Student: The target is an archaeal DUF2769 domain-containing protein, with this sequence: MNKGLESKVPFIVENITRCMCPGCPVQTGSQCVNEKLGKLDEVMKNVSEGKAPKPEDVPGVYCSSGIAMCSDLDPSQVCICGSCAVWRDHNLVNGKPVYYFCQNGKAQ

The starting binder is this nanobody: QVQLVESGGGLVQAGGSLRLSCAASGFEFDEYGMAWYRQAPGKEREWVAAIGDDGDNTKYADSVKGRFTISRDNAKNTVYLQMNSLKPEDTAVYYCYVFSMLQYWGQGTQVTVSA

Here is the predicted structure of the unmutated complex.
Amino acid sequence: MNKGLESKVPFIVENITRCMCPGCPVQTGSQCVNEKLGKLDEVMKNVSEGKAPKPEDVPGVYCSSGIAMCSDLDPSQVCICGSCAVWRDHNLVNGKPVYYFCQNGKAQ
Amino acid sequence: QVQLVESGGGLVQAGGSLRLSCAASGFEFDEYGMAWYRQAPGKEREWVAAIGDDGDNTKYADSVKGRFTISRDNAKNTVYLQMNSLKPEDTAVYYCYVFSMLQYWGQGTQVTVSA
């Protein structure tokens, strides 16, 4: 079984780079997200050197990796995933969940 | 290197209109969503509007919905914010933003709305 093909969104550099989650109103007030962003240069350097990116090091791409590990997100804020290039490229309007992947889990 | 340069800000009376532009360079513009944020003195930066990479999927903060329109021209690598029915509470520095894990911001353009 091709588990990667059953996941709608691959957890790969192209999707990580284009991910809008850190700019989403749900995320922007989170200290946890900001701390991960502060380490992101090192994470992306390691990935460019051939290391696989780990979901716990990336504050985003929840449509691929599932519910966010940061506990201080604000889900009362508007979800703007519909404006995300990753969301559009993978036709997530036709999947489930459609929005709020950080709270509801990965796209299926 | 990524550059975002905002323009079109200024002083306008309440009820007036302004159109902001953000010229982008240094990346594959048509592969990224774009947004406008604003920051009033003494307040945290807040999201205003977002637009998908193809120009179709727009979203707005409740405070500007119906008054502001975000758009983009991928041939010119430019994103716009049309601001109508301006109110004094819209007074802020407006920032262009690229939706990316690496988070690229413009330097901002001042909008001042007088009563």

All structures and outcomes here come from prediction, with no affinity measured.

What happens with serine in place of the binder's Gly52, in CDR2?

Tutor: Predicted binding stays about the same. Glycine only grazes target Ser83, whereas serine rests against it, but binder Asn57 loses its backbone hydrogen bond to that same residue. The gain and loss may cancel. The parent sequence, meaning the best design so far, keeps glycine.

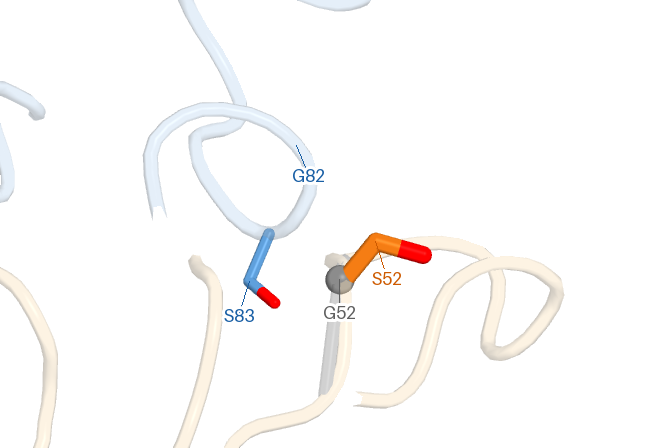
Serine in place of Gly52 near target Gly82 and Ser83, with the old residue gray, the new one orange and the target's residues blue. The close-ups each come from a single predicted structure, whose polar contacts are dashed; the discussion ignores those that don't recur across predictions.

Student: What about aspartate in place of Ser100, in CDR3?

Tutor: That variant is predicted to bind far worse. Serine hydrogen-bonds to the backbone of target Thr17, and with aspartate the nanobody has no reliable placement. A larger, charged group may fit poorly so near that backbone, though this is an inference. Serine stays.

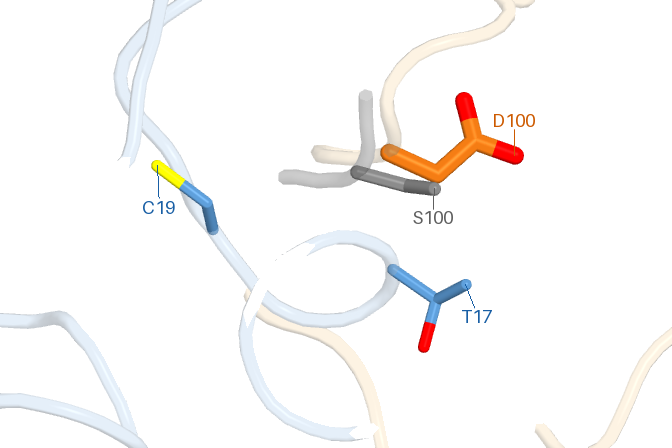
Aspartate in place of Ser100, beside target Thr17 and Cys19.

Student: And isoleucine in place of Lys59, in CDR2?

Tutor: The modelled interaction is essentially unchanged, so lysine remains. Both side chains lie against target Ile80, and isoleucine also reaches Gly82 and Ser83. Meanwhile, binder Ser100 and Met101 lose hydrogen bonds to target Thr17, which may offset the broader contact.

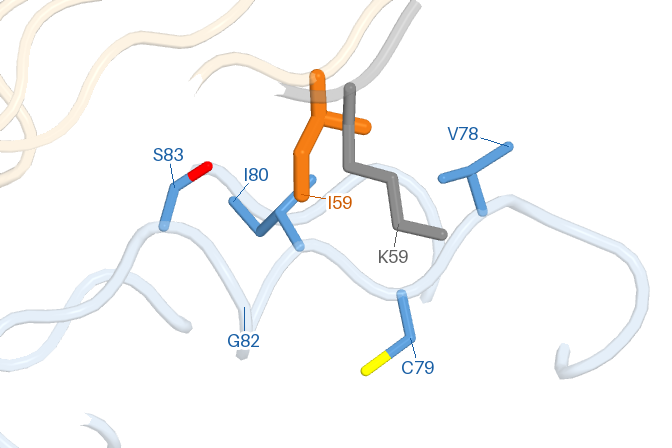
Isoleucine in place of Lys59, with target Ile80, Gly82 and Ser83.

Student: Suppose we combine lysine in place of Tyr32, in CDR1, with glutamate in place of Tyr97, in CDR3?

Tutor: By the model, this variant is much less likely to bind. In the parent sequence, Tyr32 leans on target Arg18 and Tyr97 on target Gly23. Trading both rings for flexible, charged chains leaves no trustworthy complex, and neither change can be blamed separately. Both tyrosines are kept.

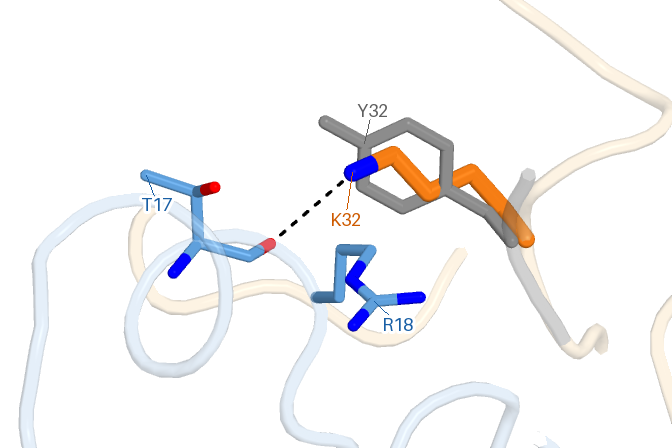
Lysine in place of Tyr32, near target Thr17 and Arg18.

Student: How about histidine in place of Tyr97, with leucine in place of Ser100?

Tutor: The pair is expected to reduce affinity sharply and is dropped. The original residues meet target Gly23 and the Thr17 backbone, but the new contacts cannot be assigned with confidence. Histidine offers a smaller ring, and leucine may be too bulky for serine's spot; either could matter.

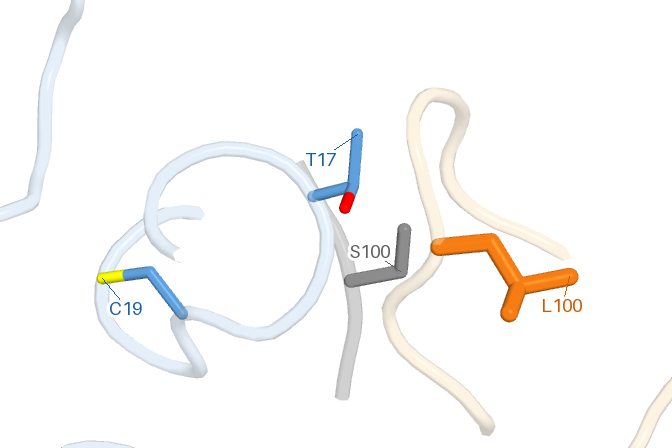
Leucine in place of Ser100, with target Thr17 and Cys19.

Student: What does glutamine in place of both Ala50 and Ile51 do in CDR2?

Tutor: The modelled interaction gets much weaker. Both original residues only brush target Ser83, so lost contacts hardly explain it, and no dependable pose emerges. Long polar side chains might crowd the interface or disturb the nanobody's own packing. The parent sequence stands.

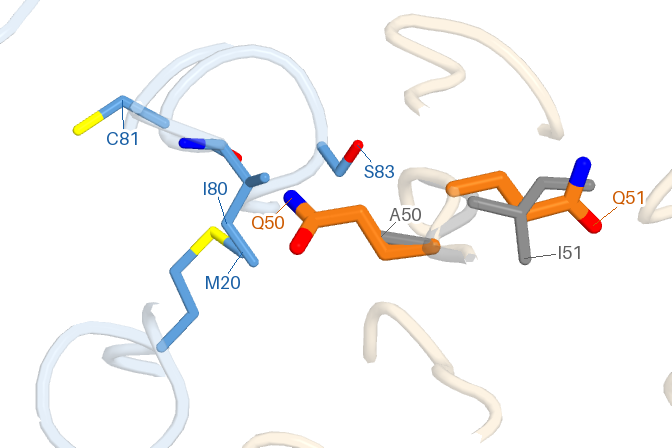
Glutamine in place of Ala50 and Ile51, laid onto the parent sequence's pose near target Met20, Ile80 and Ser83.

Student: And threonine in place of Asn57, in CDR2, together with tyrosine in place of Ser100?

Tutor: Predicted binding is far worse, and neither is adopted. Binder Asn57 sits against target Gly82 and makes a backbone hydrogen bond to Ser83, while binder Ser100 bonds to target Thr17. The variant has no convincing placement. Branching at 57 or a large ring at 100 could be responsible.

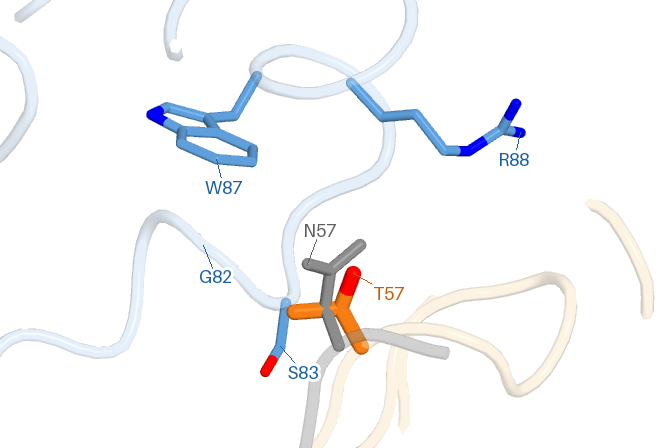
Threonine in place of Asn57, near target Gly82, Ser83, Trp87 and Arg88.

Student: What about serine in place of Asp54, also in CDR2?

Tutor: Expected affinity hardly moves. Aspartate forms a salt bridge with target Arg88; serine still touches the arginine but gives up the charge pairing. Binder Asp53 keeps its own bridge to Arg88, which may explain the tolerance. With nothing gained, Asp54 stays.

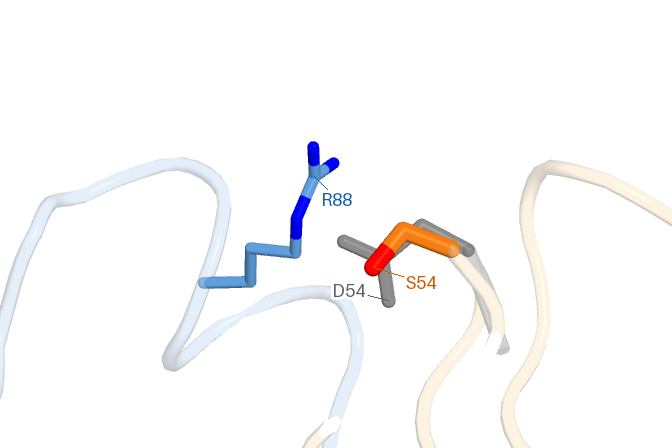
Serine in place of Asp54, beside target Arg88.

Student: How does asparagine in place of Gly52 fare?

Tutor: It is predicted to bind worse, so glycine remains. Like serine, asparagine makes fuller contact with target Ser83 while binder Asn57 loses its backbone hydrogen bond there. The contacts don't show why it costs more, but its greater size may strain the fit.

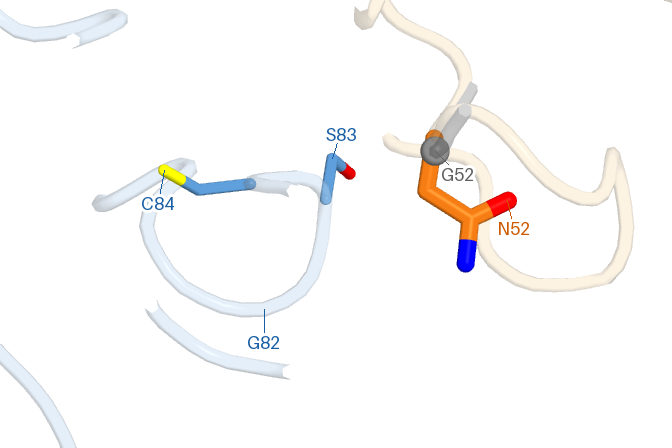
Asparagine in place of Gly52, with target Gly82, Ser83 and Cys84.

Student: What about tyrosine in place of Leu102, in CDR3?

Tutor: The modelled interaction gets stronger. Leucine contacts target Met44, and tyrosine keeps that contact while extending to Thr17. Its broad ring plausibly spans these two helical parts of the target, and aromatic rings generally sit well against methionine. Tyr102 joins the parent sequence.

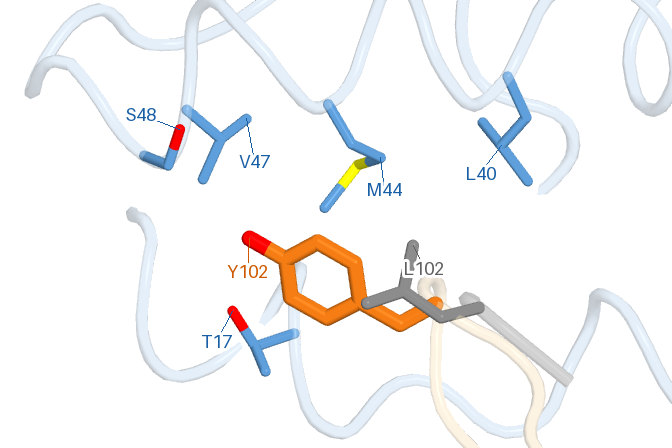
Tyrosine in place of Leu102, near target Thr17, Leu40 and Met44.

Student: And next door, glycine in place of Met101?

Tutor: This change is expected to reduce affinity greatly. Methionine nestles among target Ile16, Cys19, Pro22, Leu40, Met44, Val58 and Pro59, and its backbone hydrogen-bonds to that of Thr17. Glycine yields no reliable pose. With the rest of this loop unchanged, apparently nothing makes up for the lost hydrophobic contact and added flexibility. The variant is set aside.

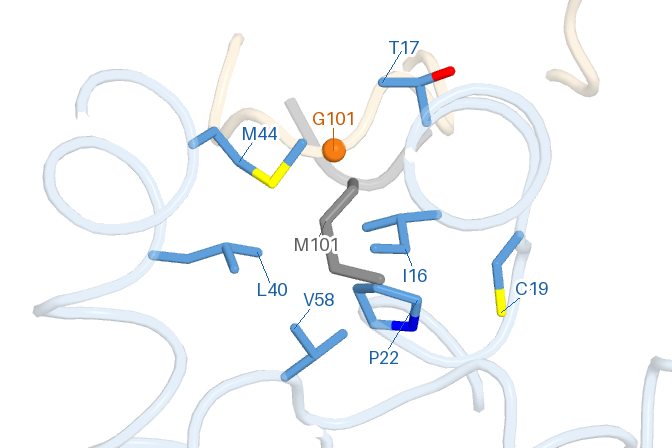
Glycine in place of Met101, among target Ile16, Pro22, Leu40 and Met44.

Student: What happens with glutamate in place of both Asp53 and Asn57?

Tutor: The variant is less likely to bind, by the model, and is not kept. Glu53 preserves the contact with target Ala85 and the salt bridge to Arg88. Glu57 still meets target Gly82 and Ser83 but lacks the backbone hydrogen bond. That points toward position 57, without isolating it.

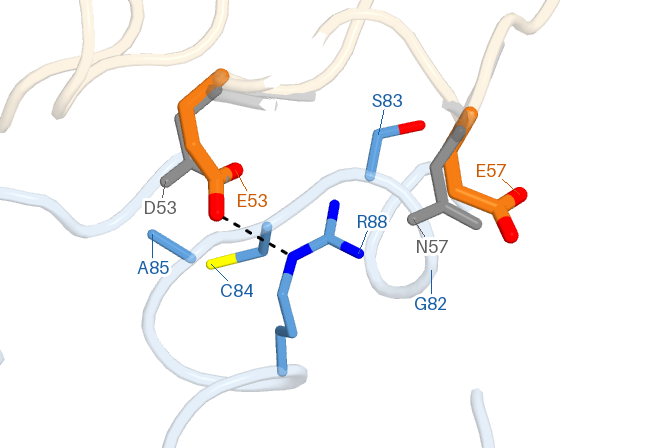
Glutamate in place of Asp53 and Asn57, with target Gly82, Ser83, Ala85 and Arg88.

Student: Suppose serine in place of Gly52 comes with isoleucine in place of Met101?

Tutor: The modelled interaction weakens, so the parent sequence holds. Isoleucine retains target Ile16, Leu40 and the backbone bond to Thr17, but loses Cys19, Pro22, Met44, Val58 and Pro59. Ser52 again presses on target Ser83. Since serine alone is about neutral in the starting design, the shorter reach of branched isoleucine is the likelier cause.

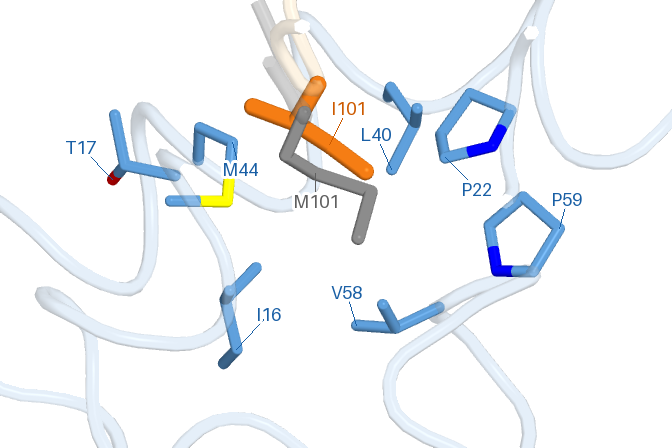
Isoleucine in place of Met101, near target Ile16, Thr17, Pro22 and Leu40.

Student: How about tyrosine in place of Gly52, plus methionine in place of Phe99 in CDR3?

Tutor: That combination is predicted to bind far worse and is discarded. Tyr52 hydrogen-bonds to the backbone of target Gly82 and touches Ser83 and Arg88. Met99 keeps phenylalanine's contact with target Met20 but trades Gly23 and Ile80 for Ser83. Binder Tyr32, Asp53 and Asn57 also lose contacts. Added bulk at 52, the missing ring at 99, or both may unsettle the wider interface.

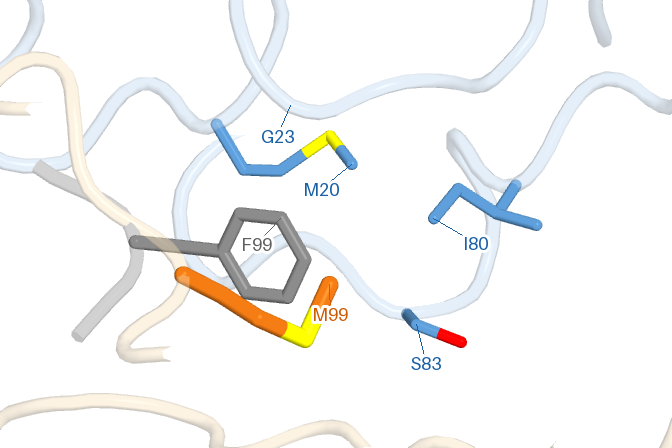
Methionine in place of Phe99, with target Met20, Gly23, Ile80 and Ser83.

Student: What does lysine in place of Tyr32 do by itself?

Tutor: It is about as likely to bind as the parent sequence, by the model. Tyrosine lies against target Thr17 and Arg18, whereas lysine hydrogen-bonds to the Thr17 backbone, and binder Ser100 loses its bond there. Tyrosine stays, but this tolerance suggests that the earlier pairing with Glu97 suffers from the glutamate or from the combination.

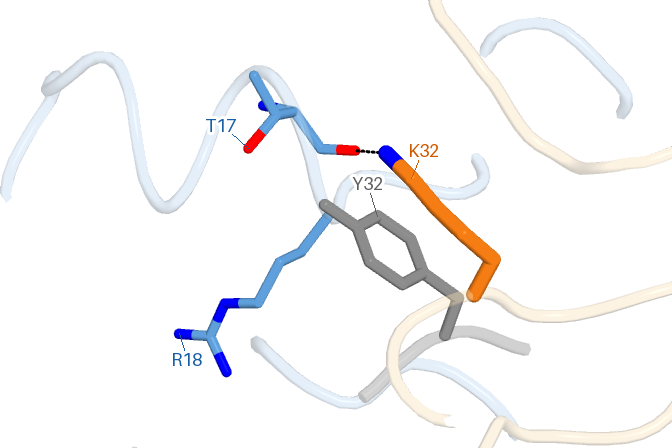
Lysine in place of Tyr32, beside target Thr17 and Arg18.

Student: And proline in place of Tyr32?

Tutor: Expected affinity falls steeply, with no credible complex, so proline is rejected. Losing the ring's contact with target Thr17 and Arg18 seems insufficient as a reason, given the lysine result. Proline restricts the backbone and lacks an amide hydrogen, so it may distort CDR1.

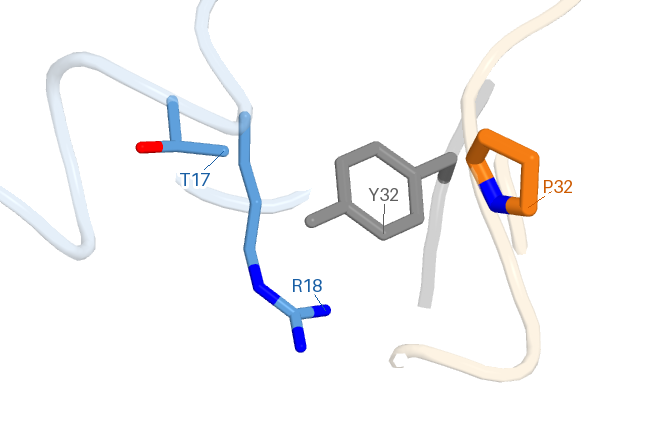
Proline in place of Tyr32, near target Thr17 and Arg18.

Student: What about glutamate in place of Met101, with isoleucine in place of Tyr102?

Tutor: The model makes binding much less likely and settles on no clear arrangement. Glutamate would bring a charge into the hydrophobic patch around target Ile16, Pro22 and Leu40, while isoleucine removes the ring spanning Thr17 and Met44. Both could contribute, and neither is carried forward.

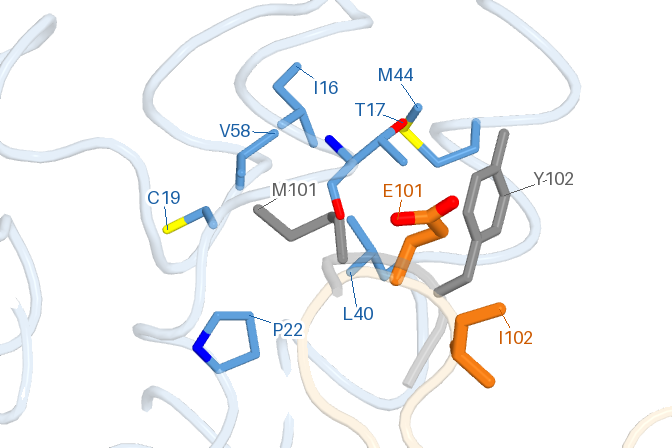
Glutamate in place of Met101 and isoleucine in place of Tyr102, with target Ile16, Thr17, Leu40 and Met44.

Student: How does valine in place of Ile51 fare alongside leucine in place of Asn57?

Tutor: It is predicted to bind worse, leaving the parent sequence as it is. Valine loses isoleucine's faint touch on target Ser83. Leucine keeps the contact with target Gly82 and the backbone bond to Ser83, but no longer fits against that serine. A polar side chain may suit this spot better, though valine could also play a part.

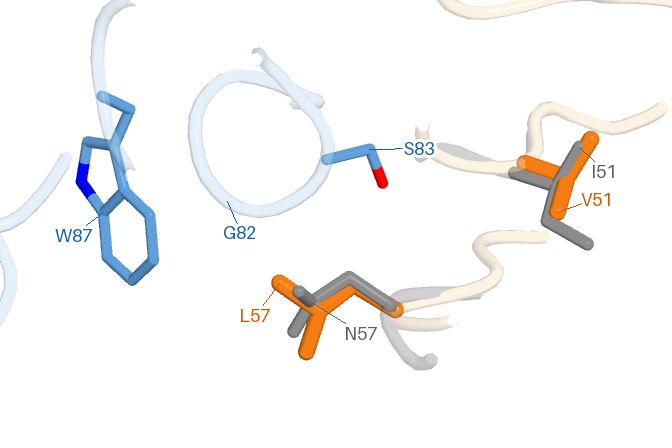
Leucine in place of Asn57 and valine in place of Ile51, near target Gly82, Ser83 and Trp87.

Student: And threonine in place of Ser100, with glycine in place of Met101?

Tutor: Together they are expected to enhance affinity, and both enter the parent sequence. The new residues themselves make little contact: Thr100 skims target Thr17, and Gly101 skims target Thr17, Leu40 and Met44. The old hydrogen bonds and methionine's extensive packing are gone.

However, binder Phe99 shifts from target Met20 and Ile80 to Thr17, Pro22 and Leu40, covering part of methionine's former site. Binder Ala50 now meets target Ile80, and Tyr102 lets go of target Thr17. Because glycine alone is so damaging, threonine seems to enable this rearrangement, perhaps by favoring a different loop shape. Its effect without glycine is unknown.

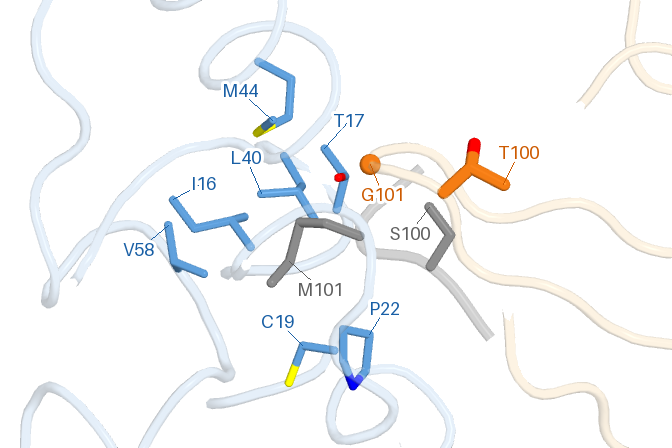
Threonine in place of Ser100 and glycine in place of Met101, among target Thr17, Pro22, Leu40 and Met44.

Student: Which design comes out best overall?

Tutor: The one with threonine in place of Ser100, glycine in place of Met101 and tyrosine in place of Leu102. It is predicted to bind far better than the starting nanobody, and its interface is modelled with confidence.

Its sequence is: QVQLVESGGGLVQAGGSLRLSCAASGFEFDEYGMAWYRQAPGKEREWVAAIGDDGDNTKYADSVKGRFTISRDNAKNTVYLQMNSLKPEDTAVYYCYVFTGYQYWGQGTQVTVSA

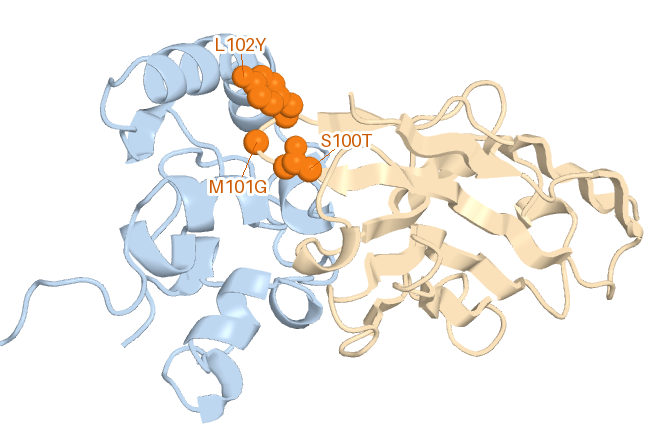
The whole final complex, with the target pale blue, the binder pale orange and the side chains that differ from the start as orange spheres.

Student: So what does this target want from a binder?

Tutor: The predictions favor hydrophobic cover from CDR3 over target Pro22, Leu40 and Met44. Binder Met101 can supply it, but the preferred arrangement uses aromatic Phe99 and Tyr102, with Thr100 and Gly101 as a pair between them.

In CDR2, they favor glycine or serine at 52 and asparagine at 57, facing target Gly82 and Ser83. An acidic residue at 53 pairs with target Arg88, while the charge at 54 appears dispensable, and 59 accepts lysine or isoleucine against target Ile80. Binder Tyr97 and framework Tyr37 hydrogen-bond to the backbone of target Gly23, and framework Trp47 covers target Pro25, Val78 and Ile80, although no variant tests those framework residues.

The predictions argue against proline at 32, larger residues at 52, aspartate at 100, and glycine at 101 without its neighboring threonine. Bulky residues at 100, charge at 101, glutamines at 50 and 51, and replacements for Tyr97 or Phe99 also look unfavorable, though that evidence comes only from combined changes.